A loop tyrosine was the most distinctive residue of the site examined on the pyridoxamine 5'-phosphate oxidase N-terminal domain-containing protein from a Dehalococcoidia bacterium. The starting design, an 80-residue minibinder, laid its first helix against this tyrosine, while its fourth strand and the following loop met a helical region of the target.

Target sequence: MNYHEALPFLTRNHKGVISTNRPDGSTHSSIVVCGIYSDKPAFVSVYPKSQKILNLRRNPKCTLVSVTGDWRNYVVVEGLVSLTDYGNTDKEIMRTQLRETYMSCSDTPHPNWDEYDKAMVRQEATIVIIEPTRMYGLLR

Starting binder sequence: MLELLFEVKVNDKELLRIYFDLDNDKYKVVITDINGEKIIEEKEKVDAQTMVGFAMDYLESKGAYKQLQELLEFKLEDFI

Here is the predicted structure of the unmutated complex.
Amino acid sequence: MNYHEALPFLTRNHKGVISTNRPDGSTHSSIVVCGIYSDKPAFVSVYPKSQKILNLRRNPKCTLVSVTGDWRNYVVVEGLVSLTDYGNTDKEIMRTQLRETYMSCSDTPHPNWDEYDKAMVRQEATIVIIEPTRMYGLLR
Amino acid sequence: MLELLFEVKVNDKELLRIYFDLDNDKYKVVITDINGEKIIEEKEKVDAQTMVGFAMDYLESKGAYKQLQELLEFKLEDFI
């Protein structure tokens, strides 16, 4: 399965499980609402102390499973995460990326972008973007 | 005026409540002691997606998977 085959599904399906690496080498898996940024799987975290974010800061390797509730369609993306936040990325770039990722995860614009932007600063939002290294699954 | 939408015991020490603030059209996620008397943390969320995302990650961080299931069953169809 190549990325062009997977991208339409990853764009439409927002229910995912991300697996990250604990310090002892074991796997932590958690549910995420996922979308797309720059044609890569992405999501926003508004809780930087979450286990998935702590793990990814230490080790950027992850696996994302995007799966439909009936199990008929799924895509697995193995990749390396880049984490963008207000500590490592310009505030204007953060605003643009957060808004775009929000729309991709929700399939809708935010009703008040000014309030969204302020809230993301206060909550120290982190954008997780997955650079795919391997993909497989079943579509249809 | 705050309307209580959801409440769950996170663990033996903490209670999580989600309110809708009818005056400001925003959500408040409030973590208190188990009796609901002392506010440990209070977060304003400007939409349902960020409210659910925070609450999911908070409950997971506390190992509260039954409570996470309760949250998702309460809100999942309303927000996804």

Nothing was measured in the laboratory; all structures and effects came from computational prediction. Each variant was made from, and compared with, the best design so far, termed the incumbent. Changes always refer to binder residues.

Binding to the target was examined for K45H/D57K, and the prediction was a large loss relative to the starting design. Binder K45, on strand 4, had hydrogen-bonded to and rested against target Q123. Binder D57, on helix 1, had touched target Y47 and S50 and formed a salt bridge with K52. The variant could not be placed reliably. A lysine facing target K52 would replace attraction with repulsion, although the histidine may also have contributed.

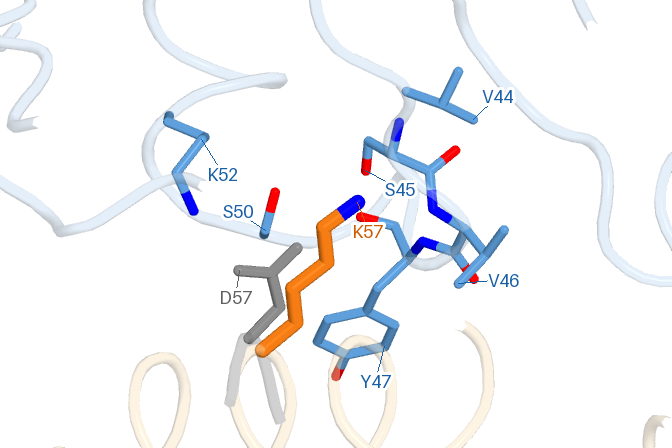
D57K laid onto the earlier pose near target Y47, S50 and K52, with the old side chain gray, the new one orange and target residues blue. Here and below, any dashes link polar atoms that lie close in one sampled model; the text follows the consensus of the predictions, so the two can differ.

Following Y58M, the complex showed impaired predicted binding. Binder Y58, on helix 1, had lain against target Y47, and the model found no dependable arrangement with methionine there. A flexible chain was presumably a poor substitute for a flat ring against the target's tyrosine.

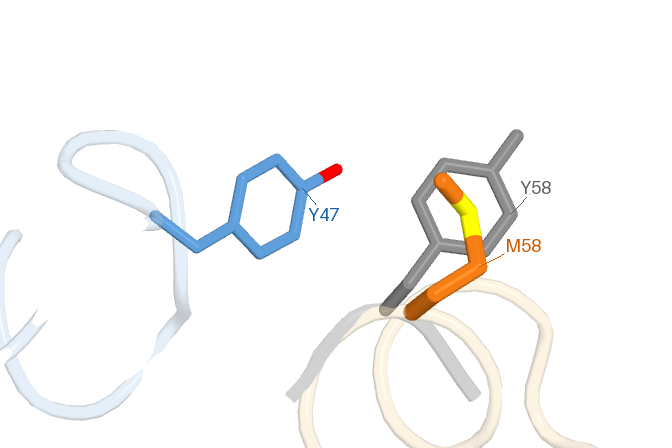
Y58M beside target Y47.

Per the model, Y58A also impaired recognition of the target. Alanine removed the ring that had met target Y47, and the binder's placement was again uncertain. With both a long and a short nonpolar replacement falling behind, the tyrosine itself appeared to matter.

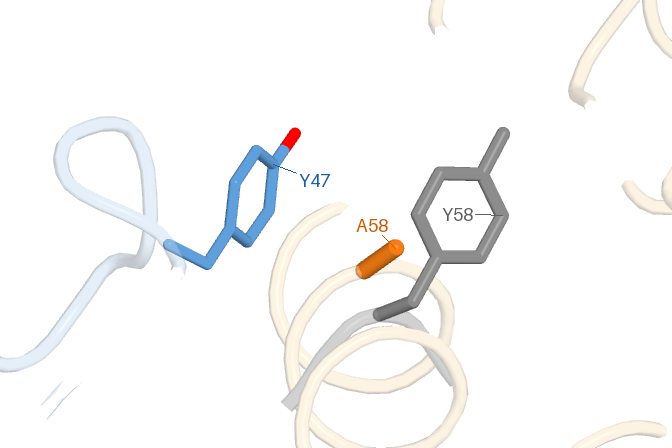
Y58A beside target Y47.

The K43T/G53T variant outperformed the incumbent in predicted binding and replaced it. Neither original residue had made a steady target contact. Binder T43, on strand 4, now touched target Q123, and T53, on helix 1, set its branched side chain against target V46, where glycine had offered none. Binder E41 gained a salt bridge with target K49, while binder K45 lost hold of Q123. Added packing was a plausible cause, but the two threonines could not be credited separately.

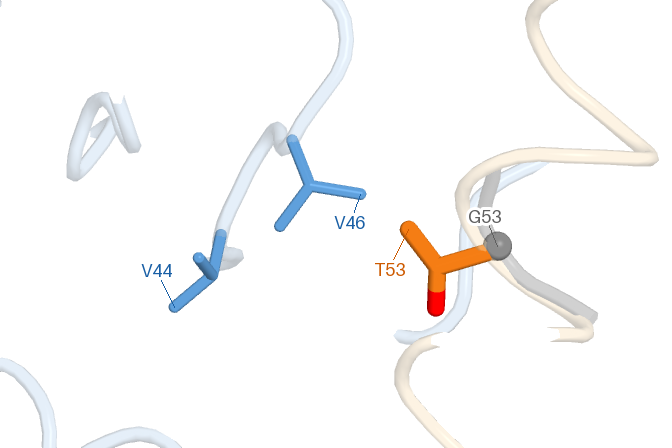
G53T with target V44 and V46.

For E44D/Q49F, the computed result was a large loss of binding. Binder E44, on strand 4, had formed a salt bridge with target R122 and a backbone hydrogen bond with Q123. Binder Q49, on helix 1, had rested on target Y102 and S106. No reliable complex emerged. The shorter aspartate may have fallen short of the arginine, or the rigid phenylalanine may have fitted poorly.

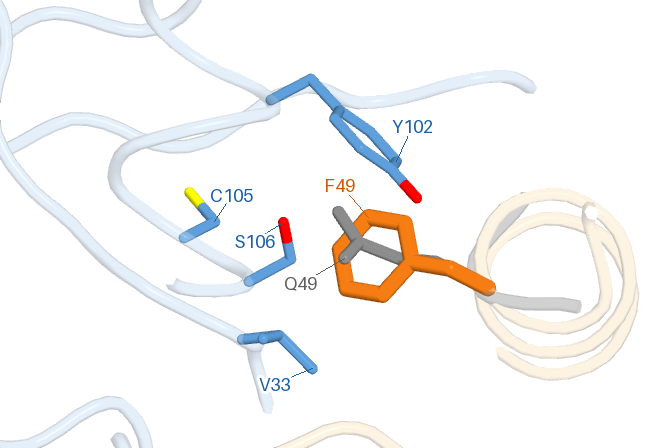
Q49F with target V33, Y102, C105 and S106.

With S61N, the modelled complex showed improved binding, and this variant became the incumbent. The serine, on helix 1, had only grazed target Y47 and S50. Asparagine lay against Y47 and hydrogen-bonded to the backbone of target Q51, suggesting that the larger amide supplied useful reach. Elsewhere, binder K45 recovered its contacts with target Q123 and binder V46 gained a backbone hydrogen bond with target H110, although the salt bridge from binder E41 was lost.

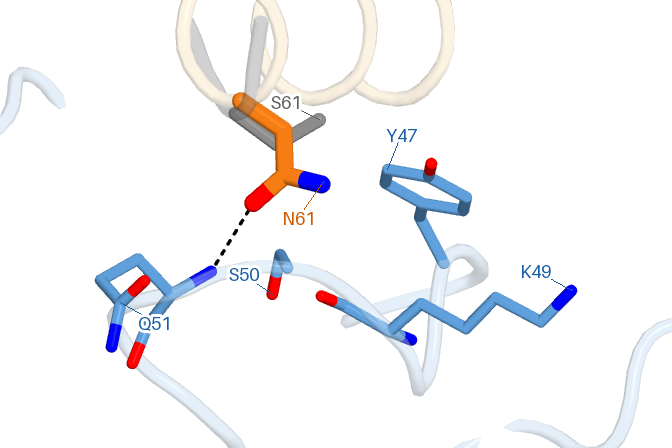
S61N with target Y47, K49, S50 and Q51.

According to the model, N61K/E77R severely impaired recognition of the target. Binder N61 had engaged target Y47 and the Q51 backbone, whereas E77, on helix 2, had no consistent contact. The variant's position was unresolved. A lysine would have been unwelcome near target K49 and K52, which made position 61 the likelier cause, though the changes were not separated.

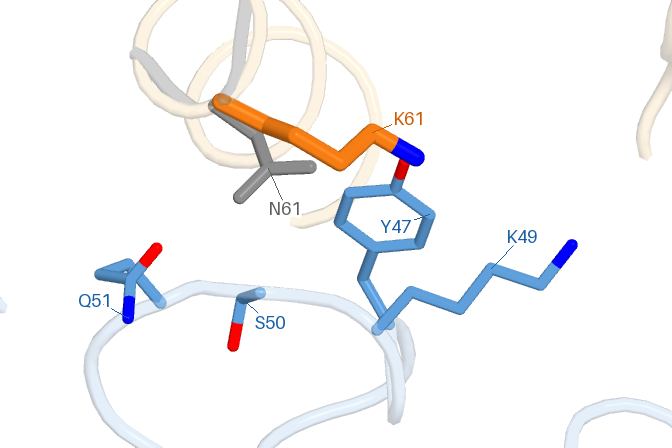
N61K laid onto the earlier pose near target Y47, K49, S50 and Q51.

K45R/D57N fell far below the incumbent in predicted binding. It altered the binder lysine that met target Q123 and the aspartate paired with target K52, and gave no trustworthy structure. Asparagine kept the size of aspartate but not its charge, so a lost salt bridge was a reasonable explanation, with the arginine's share unknown.

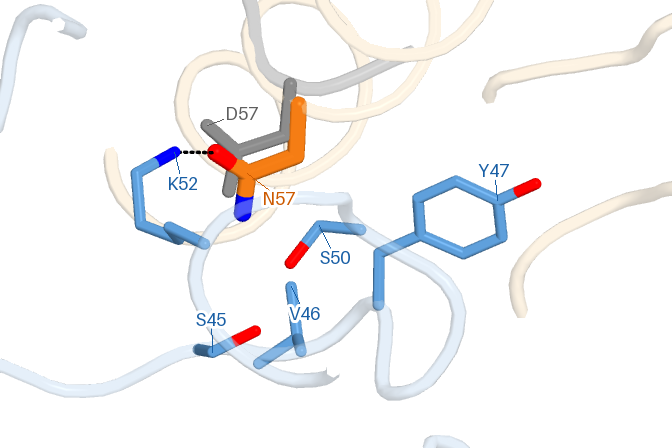
D57N with target Y47, S50 and K52.

When Q49D/N61S was examined, the outcome was a large predicted loss of binding. The variant put a short acid where binder Q49 had touched target Y102, and withdrew the asparagine that had reached target Y47 and Q51. It had no well-defined placement. The return to serine presumably gave back the earlier gain, and a charge beside the aromatic ring may have cost more.

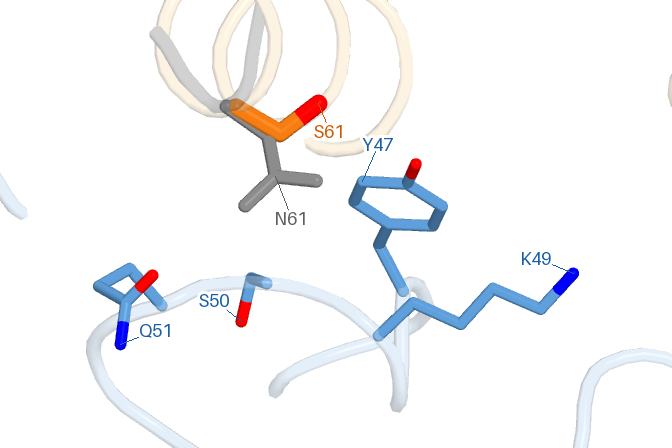
N61S laid onto the earlier pose near target Y47, K49, S50 and Q51.

Following E44Y, predicted binding was greatly impaired. Binder E44 had made a backbone hydrogen bond to target Q123. The tyrosine still hydrogen-bonded to Q123, but the binder shifted, and its loop residues V46 and D47 both lost their hydrogen bonds to target H110. The bulky ring seemed to unseat this loop, and new contacts with target V33 and H28 did not compensate.

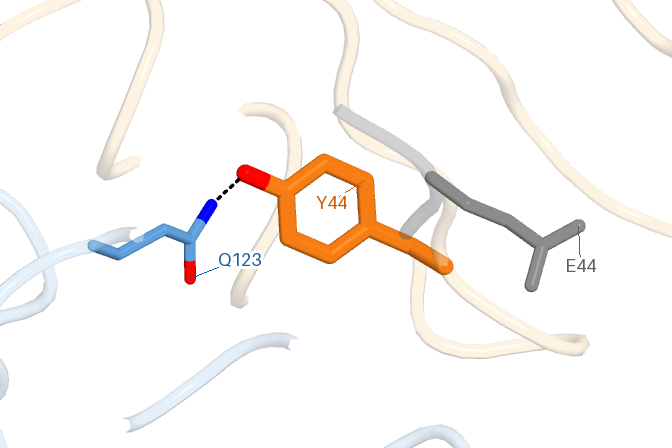
E44Y near target Q123, with the old binder laid onto the new pose.

In the model, V46F/Q49F weakened recognition of the target. Binder F49 spread across target V33, Y102, C105 and S106, where glutamine had met only Y102. In the loop, binder F46 kept the valine's contacts with target E115 and A119 but lost both the packing and the backbone hydrogen bond with H110. That loss may have outweighed the broader contact, or phenylalanine may have been ill suited to position 49.

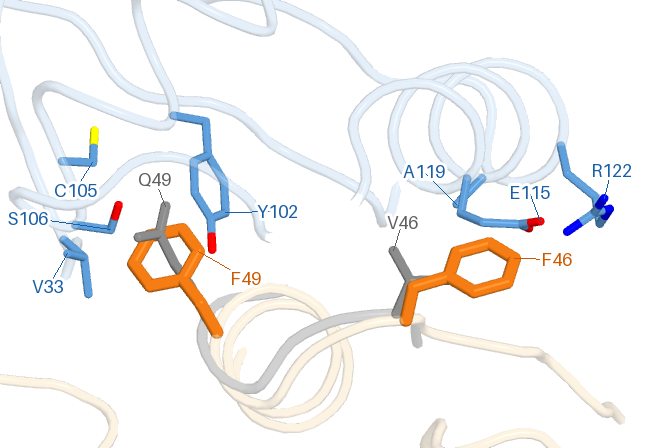
V46F/Q49F with target V33, Y102, C105, S106, E115 and A119.

D47T/L72M underperformed the incumbent by a wide margin in computed binding. Binder D47 had lain against target Y102 and H110 and hydrogen-bonded to the histidine, while L72, on helix 2, had covered target I31. The model could not settle on a complex. Threonine may have failed to reproduce the carboxylate's bond to H110, but the exchange of leucine was confounded with it.

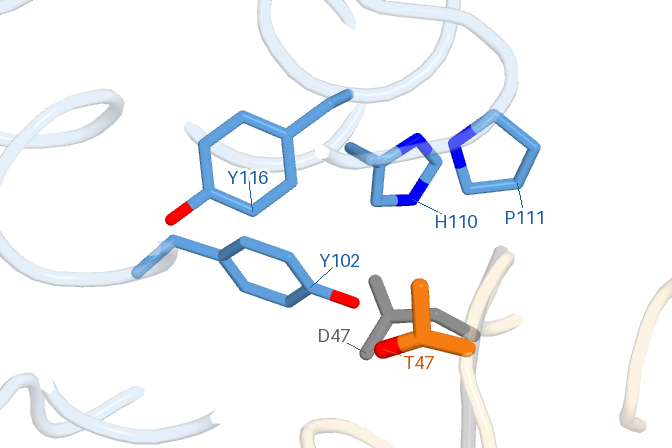
D47T laid onto the earlier pose near target Y102, H110, P111 and Y116.

Binding of Q49M/D57E was predicted to be a gain over the incumbent, and both changes were carried forward. Binder M49 extended from target Y102 to V33, C105 and S106, a largely nonpolar patch suited to a flexible hydrophobic chain. Binder E57, one carbon longer than aspartate, kept the contacts with target Y47 and S50 and added hydrogen bonds to S45 and to the backbone of V46 and Y47. The salt bridge with target K52 was not seen in this model, and binder K45 lost contact with target Q123. Either change could have driven the gain.

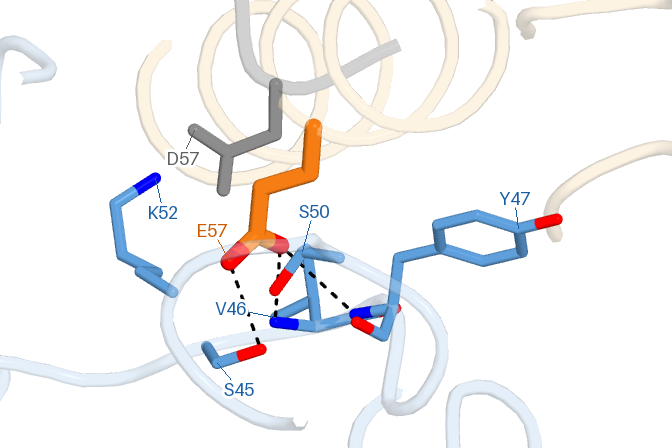
D57E with target S45, V46, Y47, S50 and K52.

After E57R/Y58R, the complex showed severely impaired predicted binding. Binder E57 had hydrogen-bonded along the target loop, and Y58 had rested on target Y47. No credible arrangement remained. Arginine could neither accept hydrogen bonds as the carboxylate had nor reproduce the tyrosine ring, and the added positive charge near target K52 probably compounded the loss.

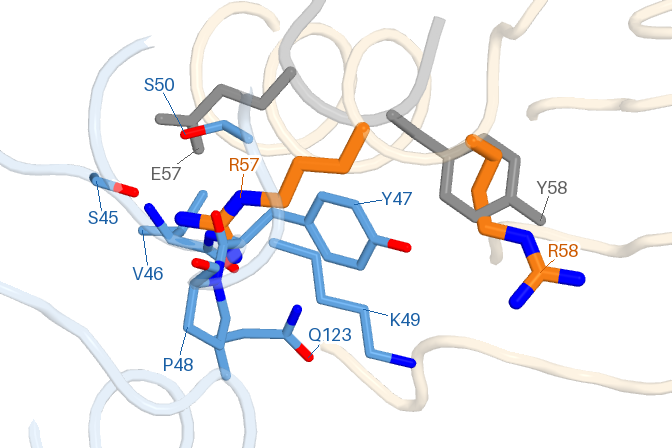
E57R/Y58R laid onto the earlier pose near target S45, V46, Y47 and S50.

Per the model, K45F enhanced recognition of the target, and it became the incumbent. The lysine had by then no steady target contact, whereas phenylalanine lay against target A119 and Q123. Binder T43 gained hydrogen bonds to target R122 and Q123, while binder E44 gave up its salt bridge with R122. Covering the small alanine and adjacent glutamine with a ring appeared to be worth more than that ion pair.

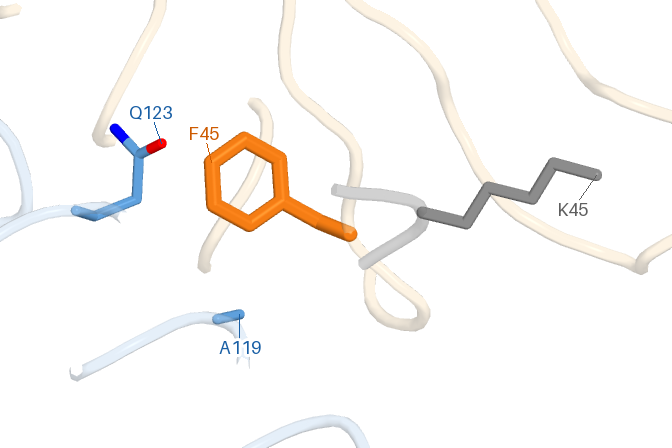
K45F with target A119 and Q123.

E57D underperformed the incumbent in predicted binding. In the incumbent, binder E57 formed a salt bridge with target K52 and hydrogen bonds to S45, S50 and the backbone of V46 and Y47. Aspartate retained the salt bridge and the packing on Y47 and S50 but none of those hydrogen bonds, and binder T53 lost contact with target V46. Since the charge was unchanged, this single change pointed to the value of glutamate's reach.

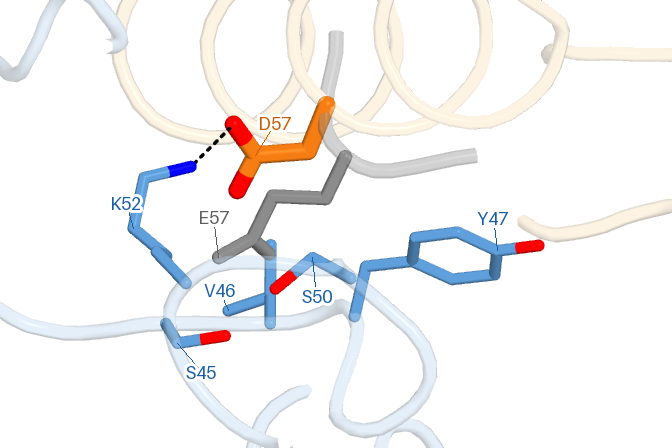
E57D with target S45, V46, Y47, S50 and K52.

For T43S/F54I, the prediction was a large loss of binding. Binder T43 had hydrogen-bonded to target R122 and Q123, but serine only brushed Q123. On helix 1, binder F54 had lain against target Y47, whereas isoleucine met target V46 and Q123 instead. Binder F45 also lost target A119, and a restored salt bridge between binder E44 and target R122 did not make up the difference. Both the missing ring and the missing hydrogen bonds were plausible causes.

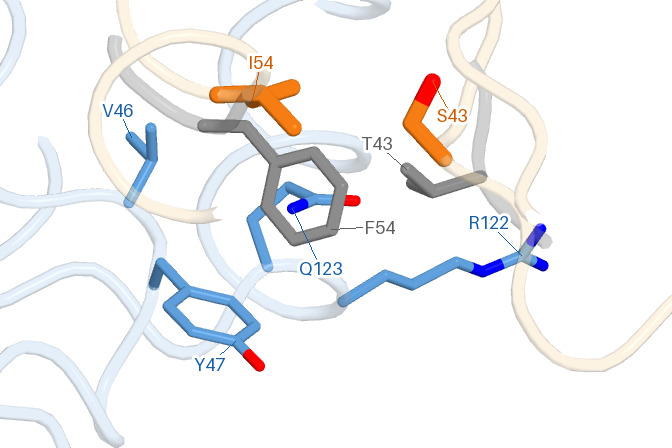
T43S/F54I with target V46, Y47, R122 and Q123.

Following E57D/Y65M, modelled binding was greatly impaired. Aspartate again forfeited the hydrogen bonds to the target loop. Binder Y65, on helix 2, had hydrogen-bonded to target Q51, while methionine made no lasting contact, and binder T43 lost its bonds to target R122 and Q123. The decline exceeded that of E57D alone, suggesting that the tyrosine also contributed.

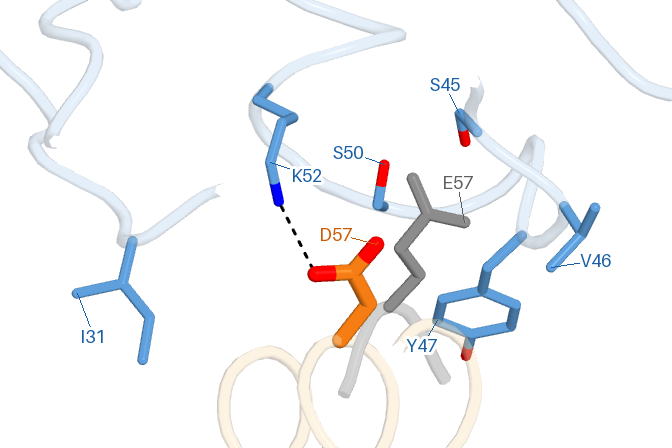
E57D with target S45, V46, Y47, S50 and K52.

The best design overall was K43T/K45F/Q49M/G53T/D57E/S61N. Its interface was modelled with confidence, and its predicted binding was far better than that of the starting design.

Final binder sequence: MLELLFEVKVNDKELLRIYFDLDNDKYKVVITDINGEKIIEETEFVDAMTMVTFAMEYLENKGAYKQLQELLEFKLEDFI

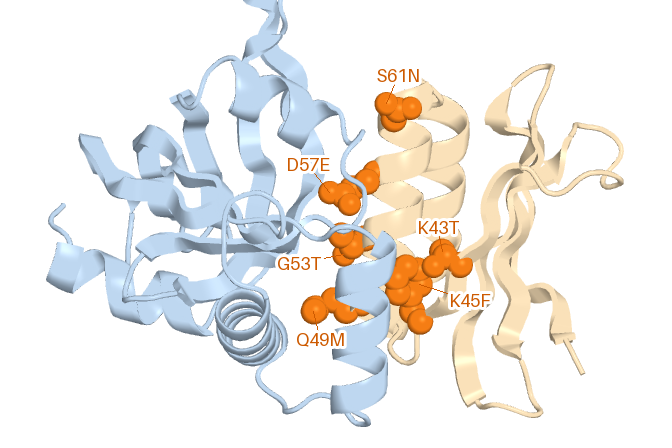
The final complex, with the target pale blue, the binder pale orange and side chains that differ from the start shown as orange spheres.

The predictions favored a binder that surrounded target Y47 and hydrogen-bonded to its loop. Single changes supported tyrosine at binder position 58, glutamate rather than aspartate at 57 to reach the loop backbone while pairing with target K52, and asparagine rather than serine at 61. Paired changes were consistent with phenylalanine at binder position 54 against Y47, threonine at 53 against target V46, and tyrosine at 65 to bond with target Q51.

On the target's helical side, the predictions favored phenylalanine at binder position 45 over A119 and Q123. Less directly, they supported threonine at 43 for target R122 and Q123, methionine at 49 for the patch around target Y102, and keeping binder V46 and D47 against target H110. They argued against tyrosine at binder position 44, loss of the ring at 58 and shortening of the acid at 57. Removing that acid, or placing positive charge at 57, 58 or 61 near the target's loop lysines, also appeared best avoided, although these changes were examined only in pairs.